# Side-chain variation in a minibinder against a Solanum NAC domain-containing protein

The target is a NAC domain-containing protein from Solanum.

Target sequence: MALSTYEYDRQWKNILPIGFHFVPTDEELDMYLKLKGSNGYIPPGIFTDLDIYEYEPHQLSGFAEKHWNGRMYFFTLSKKKFGNGNKIARNLHSGKGYWKSTQARKDIAKTNNTIGTKTPLAYFKSSPNNSKGKKTSWLMSEYRFPTNSPLLNNEVCKLFI

Starting binder sequence: SSDEEVVKALEKFLKELEKKGDVSDEALNSFKKLIQLFKNTKNKDFKKFLILILIQFLTQFGFSSDEIEFVKKYIN

The two are predicted to dock like this:
């Protein structure tokens, strides 16, 4: 009997061997992001669709279905500010903190004439006494692939501490 | 690449993994089951997702990007 799409989504993880480590390369994460962008659907279990800017990083673990080698993976949409999203808003909607780049954005190796990007980020927690905020131990690798939308980017966000 | 062509390529990789001798029986069985799930699903998006998982499996067991290029083309 063929399973429904929902049942496939829940059961495919049971096939993975004990000790399988989901540690995709930058190129593999770019492929997942492109697949998400073209189809709008990736089975749940590794990636969680979430607006990560609604939450502080410590809250995100409650939404991830599984921590993969100490990492959590989220698909999120982010606003474009200057064309292809080079200047995007990374402040939490609450104002409690923000993500700041720690290294220059890097192009990922080209696949099918399209280039995704990776940006390493660190979380800074804001306070009334320090407008620049305090750097925390929370890190993110933000993988971005431009969309045809003038307003939004598709992103995969790999979070770890 | 057709579904049949990519399955043939994956089955060849399975035989190579069996010959390596350092891949556990659990890992080999999982690879077999992933191929079977690919064959049994009709959903093209899920097939592409399964191919991405299989590519990661092959990469983790030492196959180069050049060696798996044919399988990667299924996604595009």
């Amino acid at each position: 009997m063929a399973l429904s799409t929902y049942e496939y989504d829940r059961q495919w993880k049971n096939i993975l061997p004990i000790g399988f480590h989901f540690v995709p390369t930058d190129e593999e994460l770019d492929m997942y992001l492109k697949l998400k962008g073209s189809n709008g659907y990736i089975p749940p279990g590794i990636f969680t669709d979430l607006d990560i800017y609604e939450y502080e990083p410590h809250q995100l673990s409650g939404f991830a279905e599984k921590h993969w080698n100490g990492r959590m993976y989220f698909f999120t949409l982010s606003k474009k500010k200057f064309g292809n999203g080079n200047k995007i808003a990374r402040n939490l909607h609450s104002g409690k903190g923000y993500w700041k780049s720690t290294q220059a954005r890097k192009d990922i190796a080209k696949t099918n004439n399209t280039i995704g990007t990776k940006t390493p980020l660190a979380y800074f927690k804001s306070s009334p006494n320090n407008s620049k905020g305090k750097k925390t131990s929370w890190l993110m690798s933000e993988y971005r692939f431009p969309t045809n939308s003038p307003l939004l980017n598709n992103e995969v966000c790999k979070l770890f501490i | 690449s057709s579904d049949e062509e990519v399955v043939k390529a994956l089955e060849k990789f399975l035989k190579e993994l069996e010959k390596k001798g350092d891949v556990s029986d659990e890992a080999l069985n999982s690879f077999k089951k992933l191929i079977q799930l690919f064959k049994n699903t009709k959903n093209k998006d899920f097939k592409k997702f399964l191919i991405l998982i299989l590519i990661q499996f092959l990469t983790q067991f030492g196959f180069s990007s050049d060696e798996i290029e044919f399988v990667k083309k299924y996604i595009n």

All structures and changes in binding described here are computed predictions, and none is a measurement.

## Helix 2 and the central face of helix 3

The Ala27→His + Thr41→Val mutant is expected to bind about as well as the parent sequence, at this point the starting binder. In binder helix 2, His27 rests against target Pro17, which alanine only grazes. In the following loop, Val41 keeps little of the contact that threonine makes with target Tyr8, and binder Gln60 leaves target Phe20. The gain and losses may offset each other, and neither mutation is kept.

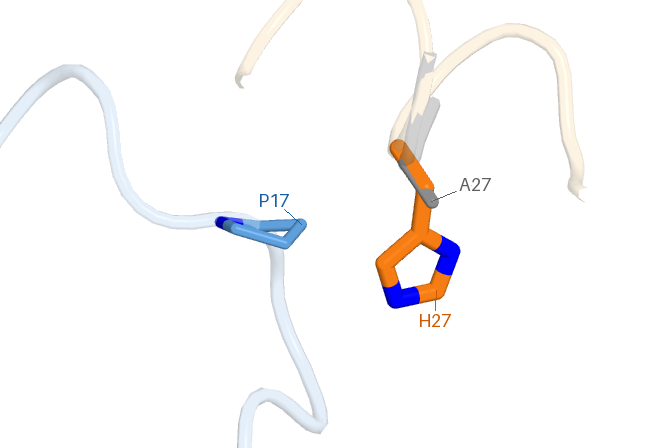
Ala27→His beside target Pro17, with the old side chain in gray, the new one in orange and target residues in blue. Throughout, dashed lines are the polar contacts of just the one model drawn; the text counts only contacts that most of the models share.

The predicted effect of Phe46→Leu + Gln56→Leu, both in binder helix 3, is essentially null. Phe46 lies against target Tyr8 and Trp12, whereas the smaller leucine reaches only Tyr8. Gln56 touches target Phe22 and Glu28, while Leu56 takes up a wholly nonpolar patch of target Phe20, Phe22 and Pro24. Binder Lys72 also gains a salt bridge to target Glu27. The exchanges yield no net advantage, and the parent sequence stands.

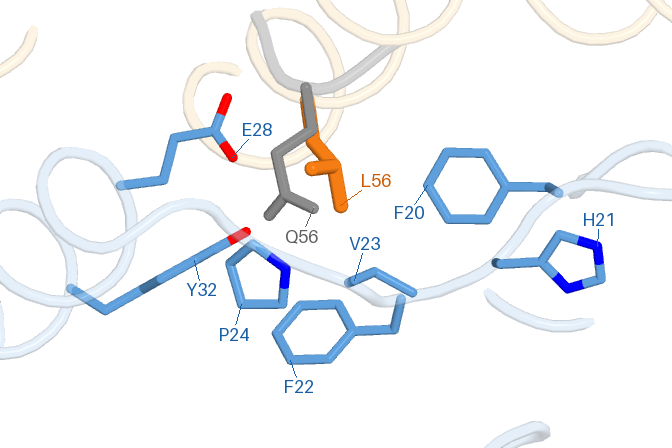
Gln56→Leu among target Phe20, Phe22, Pro24 and Glu28.

The Ser30→Tyr variant looks, in the prediction, like a worse binder than the parent sequence. Ser30, in binder helix 2, hydrogen-bonds to the backbone of target Ile15 and fits against both Ile15 and Pro17. With tyrosine, no reliable binding arrangement emerges. A site so close to the target backbone probably lacks room for a large ring, and serine stays.

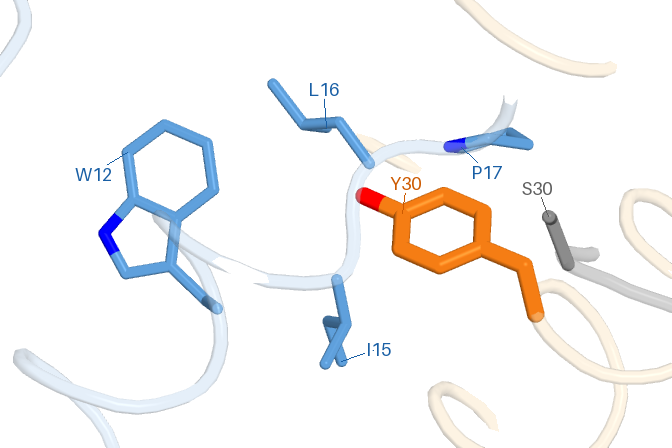
Ser30→Tyr with target Trp12, Ile15, Leu16 and Pro17.

The Phe49→Asp + Ile53→Phe mutant is expected to bind less avidly than the parent sequence. In binder helix 3, Phe49 sits among target Trp12, Tyr32 and Pro43, and Ile53 also leans on Trp12. The mutant cannot be placed on the target with confidence. Burying a carboxylate among these rings is likely to be costly, and phenylalanine may crowd position 53, but the two effects cannot be separated. Both mutations are dropped.

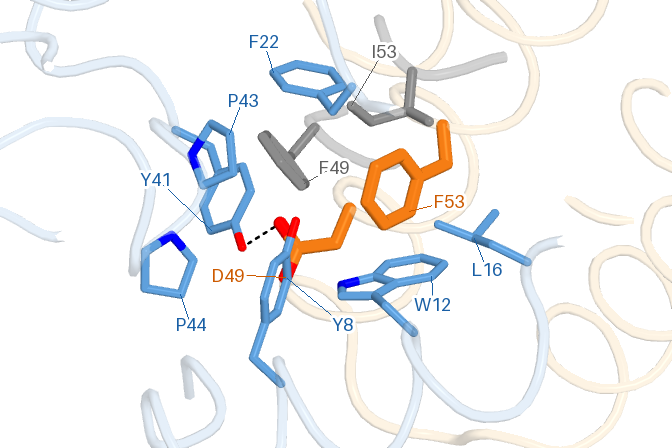
Phe49→Asp + Ile53→Phe near target Trp12, Phe22 and Pro43.

For Phe49→Glu + Thr59→Tyr, the computed effect on binding is unfavorable. Binder Thr59, further along helix 3, has no steady partner, while Phe49 again gives up its place among the target's rings. The position of the binder is once more uncertain. This variant shares an acidic residue at 49 with the previous one, which suggests that the pocket resists negative charge, although Tyr59 may contribute. The parent sequence is unchanged.

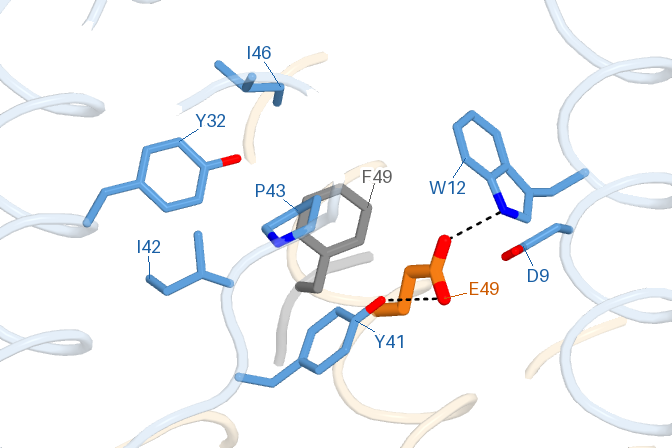
Phe49→Glu with target Trp12, Tyr32 and Pro43.

## The loop near target Tyr8 and the surrounding helices

The Thr41→Leu + Ser65→Glu variant is modelled as a far better binder than the parent sequence. Binder Leu41 lies against target Tyr8, as threonine does, and position 65 in helix 4 has no steady target contact with either side chain. Binder Asp45 gains contact with target Gly40, while binder Leu37 loses target Trp12. Leucine may cover the tyrosine ring better than the shorter threonine or valine, and glutamate may favor the helix, but the contacts do not explain so large a gain or assign it to one mutation. This variant becomes the parent sequence.

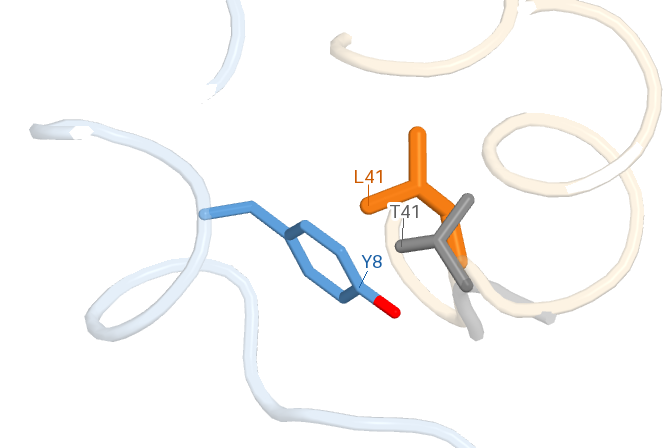
Thr41→Leu beside target Tyr8.

The Leu34→Asp + Lys72→Val mutant is expected to bind much less avidly than the new parent sequence. Leu34, in binder helix 2, lies against target Ile15, whereas aspartate finds no steady partner. In helix 4, Lys72 touches target Met31, while Val72 meets target Leu35, and the binder as a whole sits differently. Replacing a hydrophobic contact with a charge plausibly unseats helix 2, though either mutation could drive the shift. Neither is retained.

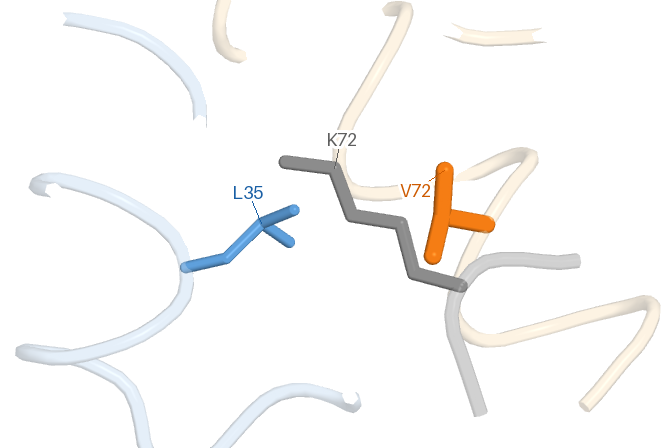
Lys72→Val near target Leu35, with the old binder superimposed on the new pose.

The predicted effect of Leu37→Gln + Thr59→Ile is strongly unfavorable. Leu37, in binder helix 2, spans target Tyr8 and Ile15, while binder Thr59 now just brushes target Glu28. No dependable complex is obtained for the mutant. A polar amide is probably a poor substitute for leucine between two largely nonpolar side chains, and isoleucine offers nothing to a carboxylate. The pair is discarded.

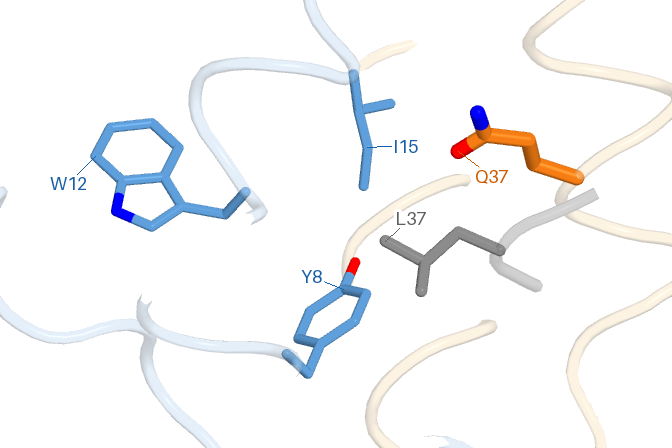
Leu37→Gln with target Tyr8, Trp12 and Ile15.

The Ile53→Leu variant looks like a worse binder than the parent sequence in the calculation. Binder Leu53 keeps the contacts of isoleucine with target Trp12 and Phe22 and adds target Ile46. Elsewhere, binder Gln56 loses target Pro24 and binder Lys72 loses target Met31. The two isomers differ only in branching, so the cost probably lies in shape, with leucine disturbing the fit of its neighbors despite reaching further. Isoleucine stays.

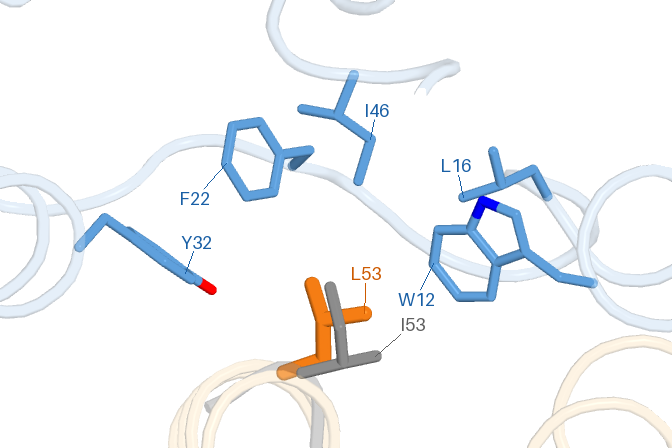
Ile53→Leu among target Trp12, Phe22 and Ile46.

The Leu41→Glu mutant is expected to bind far less avidly than the parent sequence. In the binder loop, glutamate replaces packing on target Tyr8 with a hydrogen bond to it. Binder Leu37 moves from target Tyr8 to Gln11 and Trp12, binder Gln56 trades target Pro24 for Tyr32, and binder Asp45 loses target Tyr41. An exposed hydrogen bond competes with water and apparently cannot make up for the leucine. This single mutation shows that position 41 matters in this parent sequence, and Leu41 is kept.

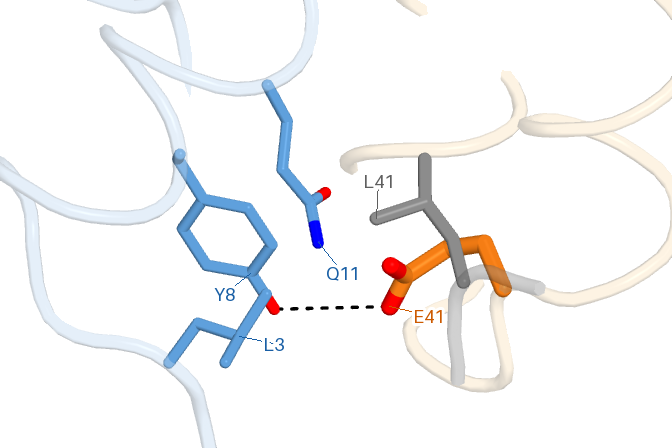
Leu41→Glu with target Leu3, Tyr8 and Gln11.

For Asn40→Met, the computed effect on binding is strongly unfavorable. At the end of binder helix 2, both side chains rest on target Tyr8, and the only loss is the contact between binder Lys72 and target Met31. These contacts do not account for the size of the decline. Asparagine may help shape the turn out of the helix, and it is retained.

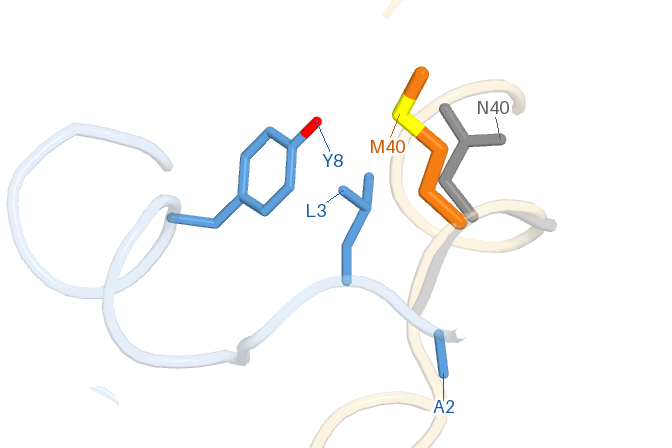
Asn40→Met near target Ala2, Leu3 and Tyr8.

The Glu26→Met + Lys72→Glu variant is modelled as a much worse binder than the parent sequence. Glu26, in binder helix 2, lies against target Pro17 and hydrogen-bonds to the backbone of target Ile18, while binder Lys72 touches target Met31. The variant has no well-defined placement. Methionine cannot readily replace that hydrogen bond, and Glu72 may be repelled by target Glu27, so either change could be responsible. Neither is carried forward.

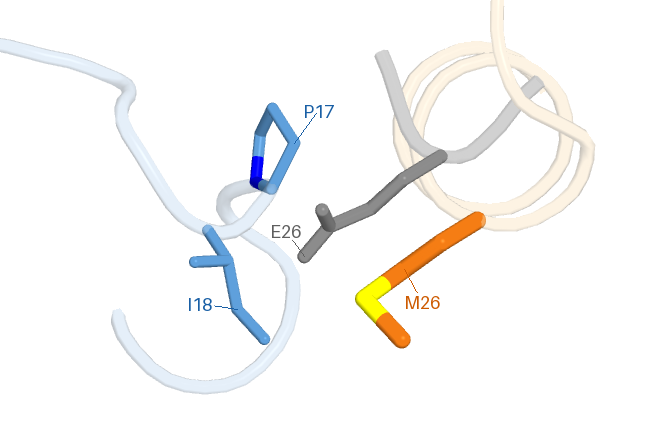
Glu26→Met beside target Pro17 and Ile18.

## The length of helix 3 and the adjoining face of helix 2

The Thr59→Arg mutant is expected to bind more avidly than the parent sequence. Where binder Thr59 scarcely reaches target Glu28, the long, positively charged arginine forms a salt bridge with it. Binder Leu37 regains target Trp12, binder Asp45 gains target Leu35, and binder Gln56 hydrogen-bonds to the backbone of target Val23. The charge pair probably anchors this end of helix 3 and helps its neighbors settle. Arg59 joins the parent sequence.

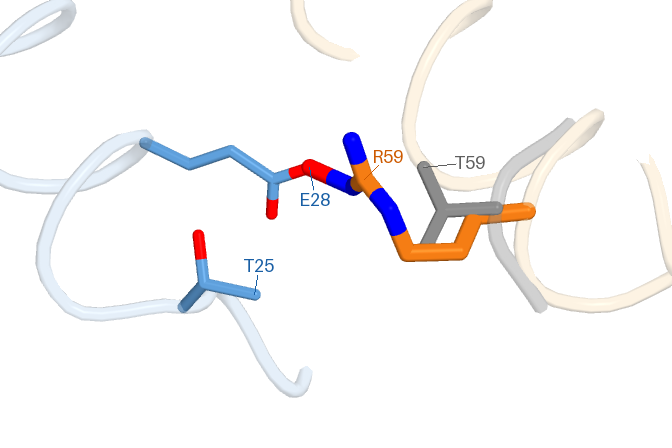
Thr59→Arg with target Thr25 and Glu28.

The predicted effect of Asp45→Trp on binding is close to null. Near the start of binder helix 3, Asp45 touches target Leu35 and Tyr41 and hydrogen-bonds to the backbone of the latter. Tryptophan keeps Leu35 but trades Tyr41 for target Ser38 and Asn39, while binder Lys72 gains a salt bridge to target Glu27. The new contacts seem only to compensate for those lost, and aspartate stays.

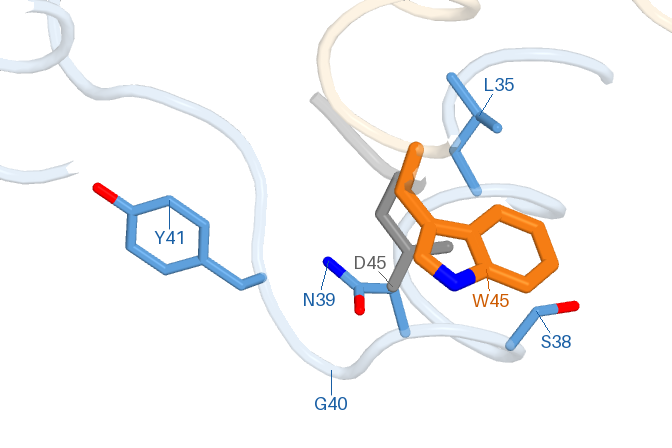
Asp45→Trp near target Leu35, Ser38, Asn39 and Tyr41.

The Phe49→His + Leu50→Ile variant looks, in the prediction, like a better binder than the parent sequence. Binder His49 keeps a ring among target Trp12, Tyr32 and Pro43, giving up target Ile42 but adding a hydrogen bond to Tyr32. Binder Ile50 settles on target Trp12, which leucine only skims. Binder Asn43 gains target Tyr41, and binder Leu52 and Gln56 engage target Glu28, the latter by a hydrogen bond. Meanwhile, binder Leu37, Leu41 and Phe46 all leave target Tyr8.

Unlike the acidic residues tried at 49, histidine can offer polarity while remaining aromatic and uncharged, which may suit this pocket. The gain belongs to the pair, and both mutations enter the parent sequence.

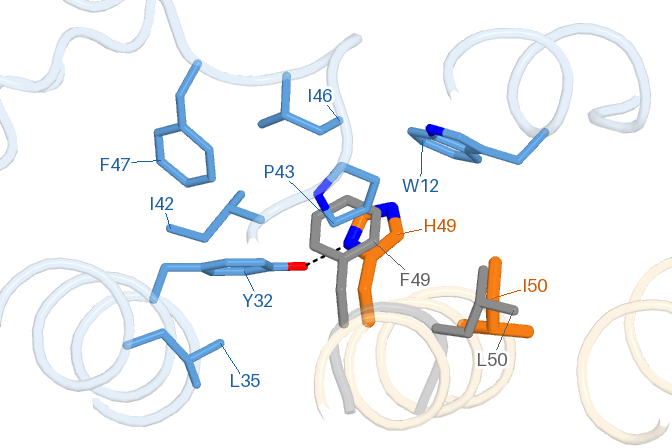
Phe49→His + Leu50→Ile with target Trp12, Tyr32 and Pro43.

The Glu26→Arg + Leu37→Ala mutant is expected to bind much less avidly than the parent sequence. Binder Arg26 only brushes target Ile18, lacking both the backbone hydrogen bond and the contact with target Pro17 that glutamate makes. Binder Ala37 is too short to reach target Trp12 and Ile15. Binder Asn43 also loses target Tyr41. New contacts from binder Phe46 to target Tyr8 and from binder Gln56 to target Val23 apparently cannot offset a helix 2 loosened at both ends, and the pair is dropped.

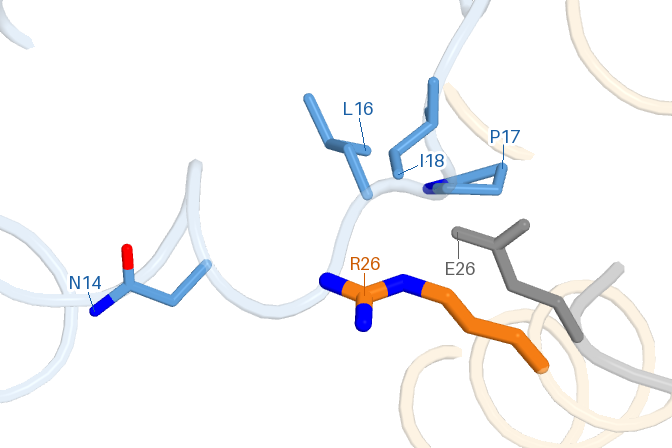
Glu26→Arg near target Leu16, Pro17 and Ile18.

For Ile53→Val + Arg59→Asn, the computed effect on binding is strongly unfavorable. Binder Val53 keeps target Trp12 and Phe22 but falls short of Phe20, and binder Asn59 forfeits the salt bridge to target Glu28. Binder His49, Leu52 and Gln56 all gain contact with target Phe22. However, His49 no longer packs on target Tyr32, Gln56 leaves target Phe20, and binder Gln60 loses its hydrogen bond to the backbone of target His21. The missing charge pair probably contributes, given the earlier gain from arginine alone, but the smaller valine may share the cost. Neither mutation is kept.

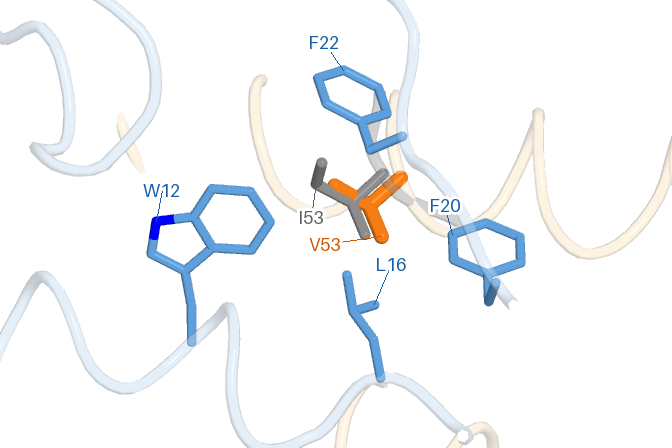
Ile53→Val among target Trp12, Phe20 and Phe22.

## The resulting interface

The best design overall carries Thr41→Leu + Phe49→His + Leu50→Ile + Thr59→Arg + Ser65→Glu. It is predicted to bind far better than the starting binder, and its interface is modelled with confidence.

Final binder sequence: SSDEEVVKALEKFLKELEKKGDVSDEALNSFKKLIQLFKNLKNKDFKKHIILILIQFLRQFGFSEDEIEFVKKYIN

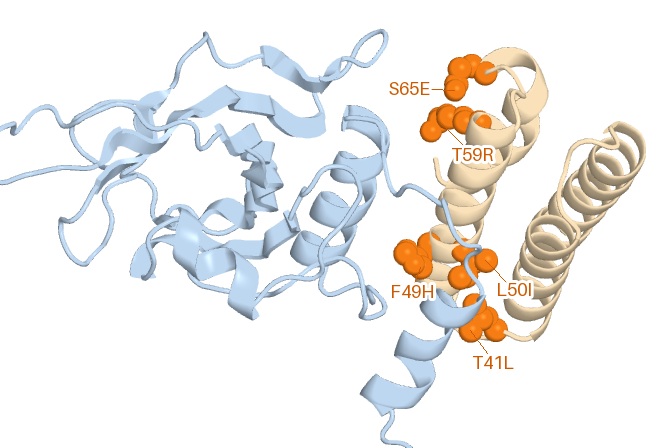
The whole final complex, with the target in pale blue, the binder in pale orange and the side chains that differ from the start as orange spheres.

The predictions favor a closely fitted, mostly hydrophobic core around target Trp12, Phe20, Phe22 and Tyr32. Binder helix 3 supplies it through Phe46, Ile50, Leu52, Ile53 and Phe57, with an aromatic ring at 49, preferably histidine alongside Ile50. Isoleucine is the favored shape at 53. On helix 2, binder Leu34 and Leu37 cover target Ile15, and position 30 suits a small hydrogen-bonding residue. Binder Asn40 and Leu41 are also preferred, although neither retains a steady target contact in the final model.

Around this core, the predictions favor polar side chains with specific partners. Binder Arg59 and Gln56 engage target Glu28, while binder Glu26, Ser30, Asp45, Gln56 and Gln60 hydrogen-bond to the target backbone at Ile18, Ile15, Tyr41, Val23 and His21, respectively. The predictions disfavor bulk at binder position 30, methionine at 40, glutamate at 41 and leucine at 53. On the less direct evidence of paired mutations, they also argue against acidic residues at 34 or 49, a polar or very small residue at 37, and the loss of Glu26 or Arg59.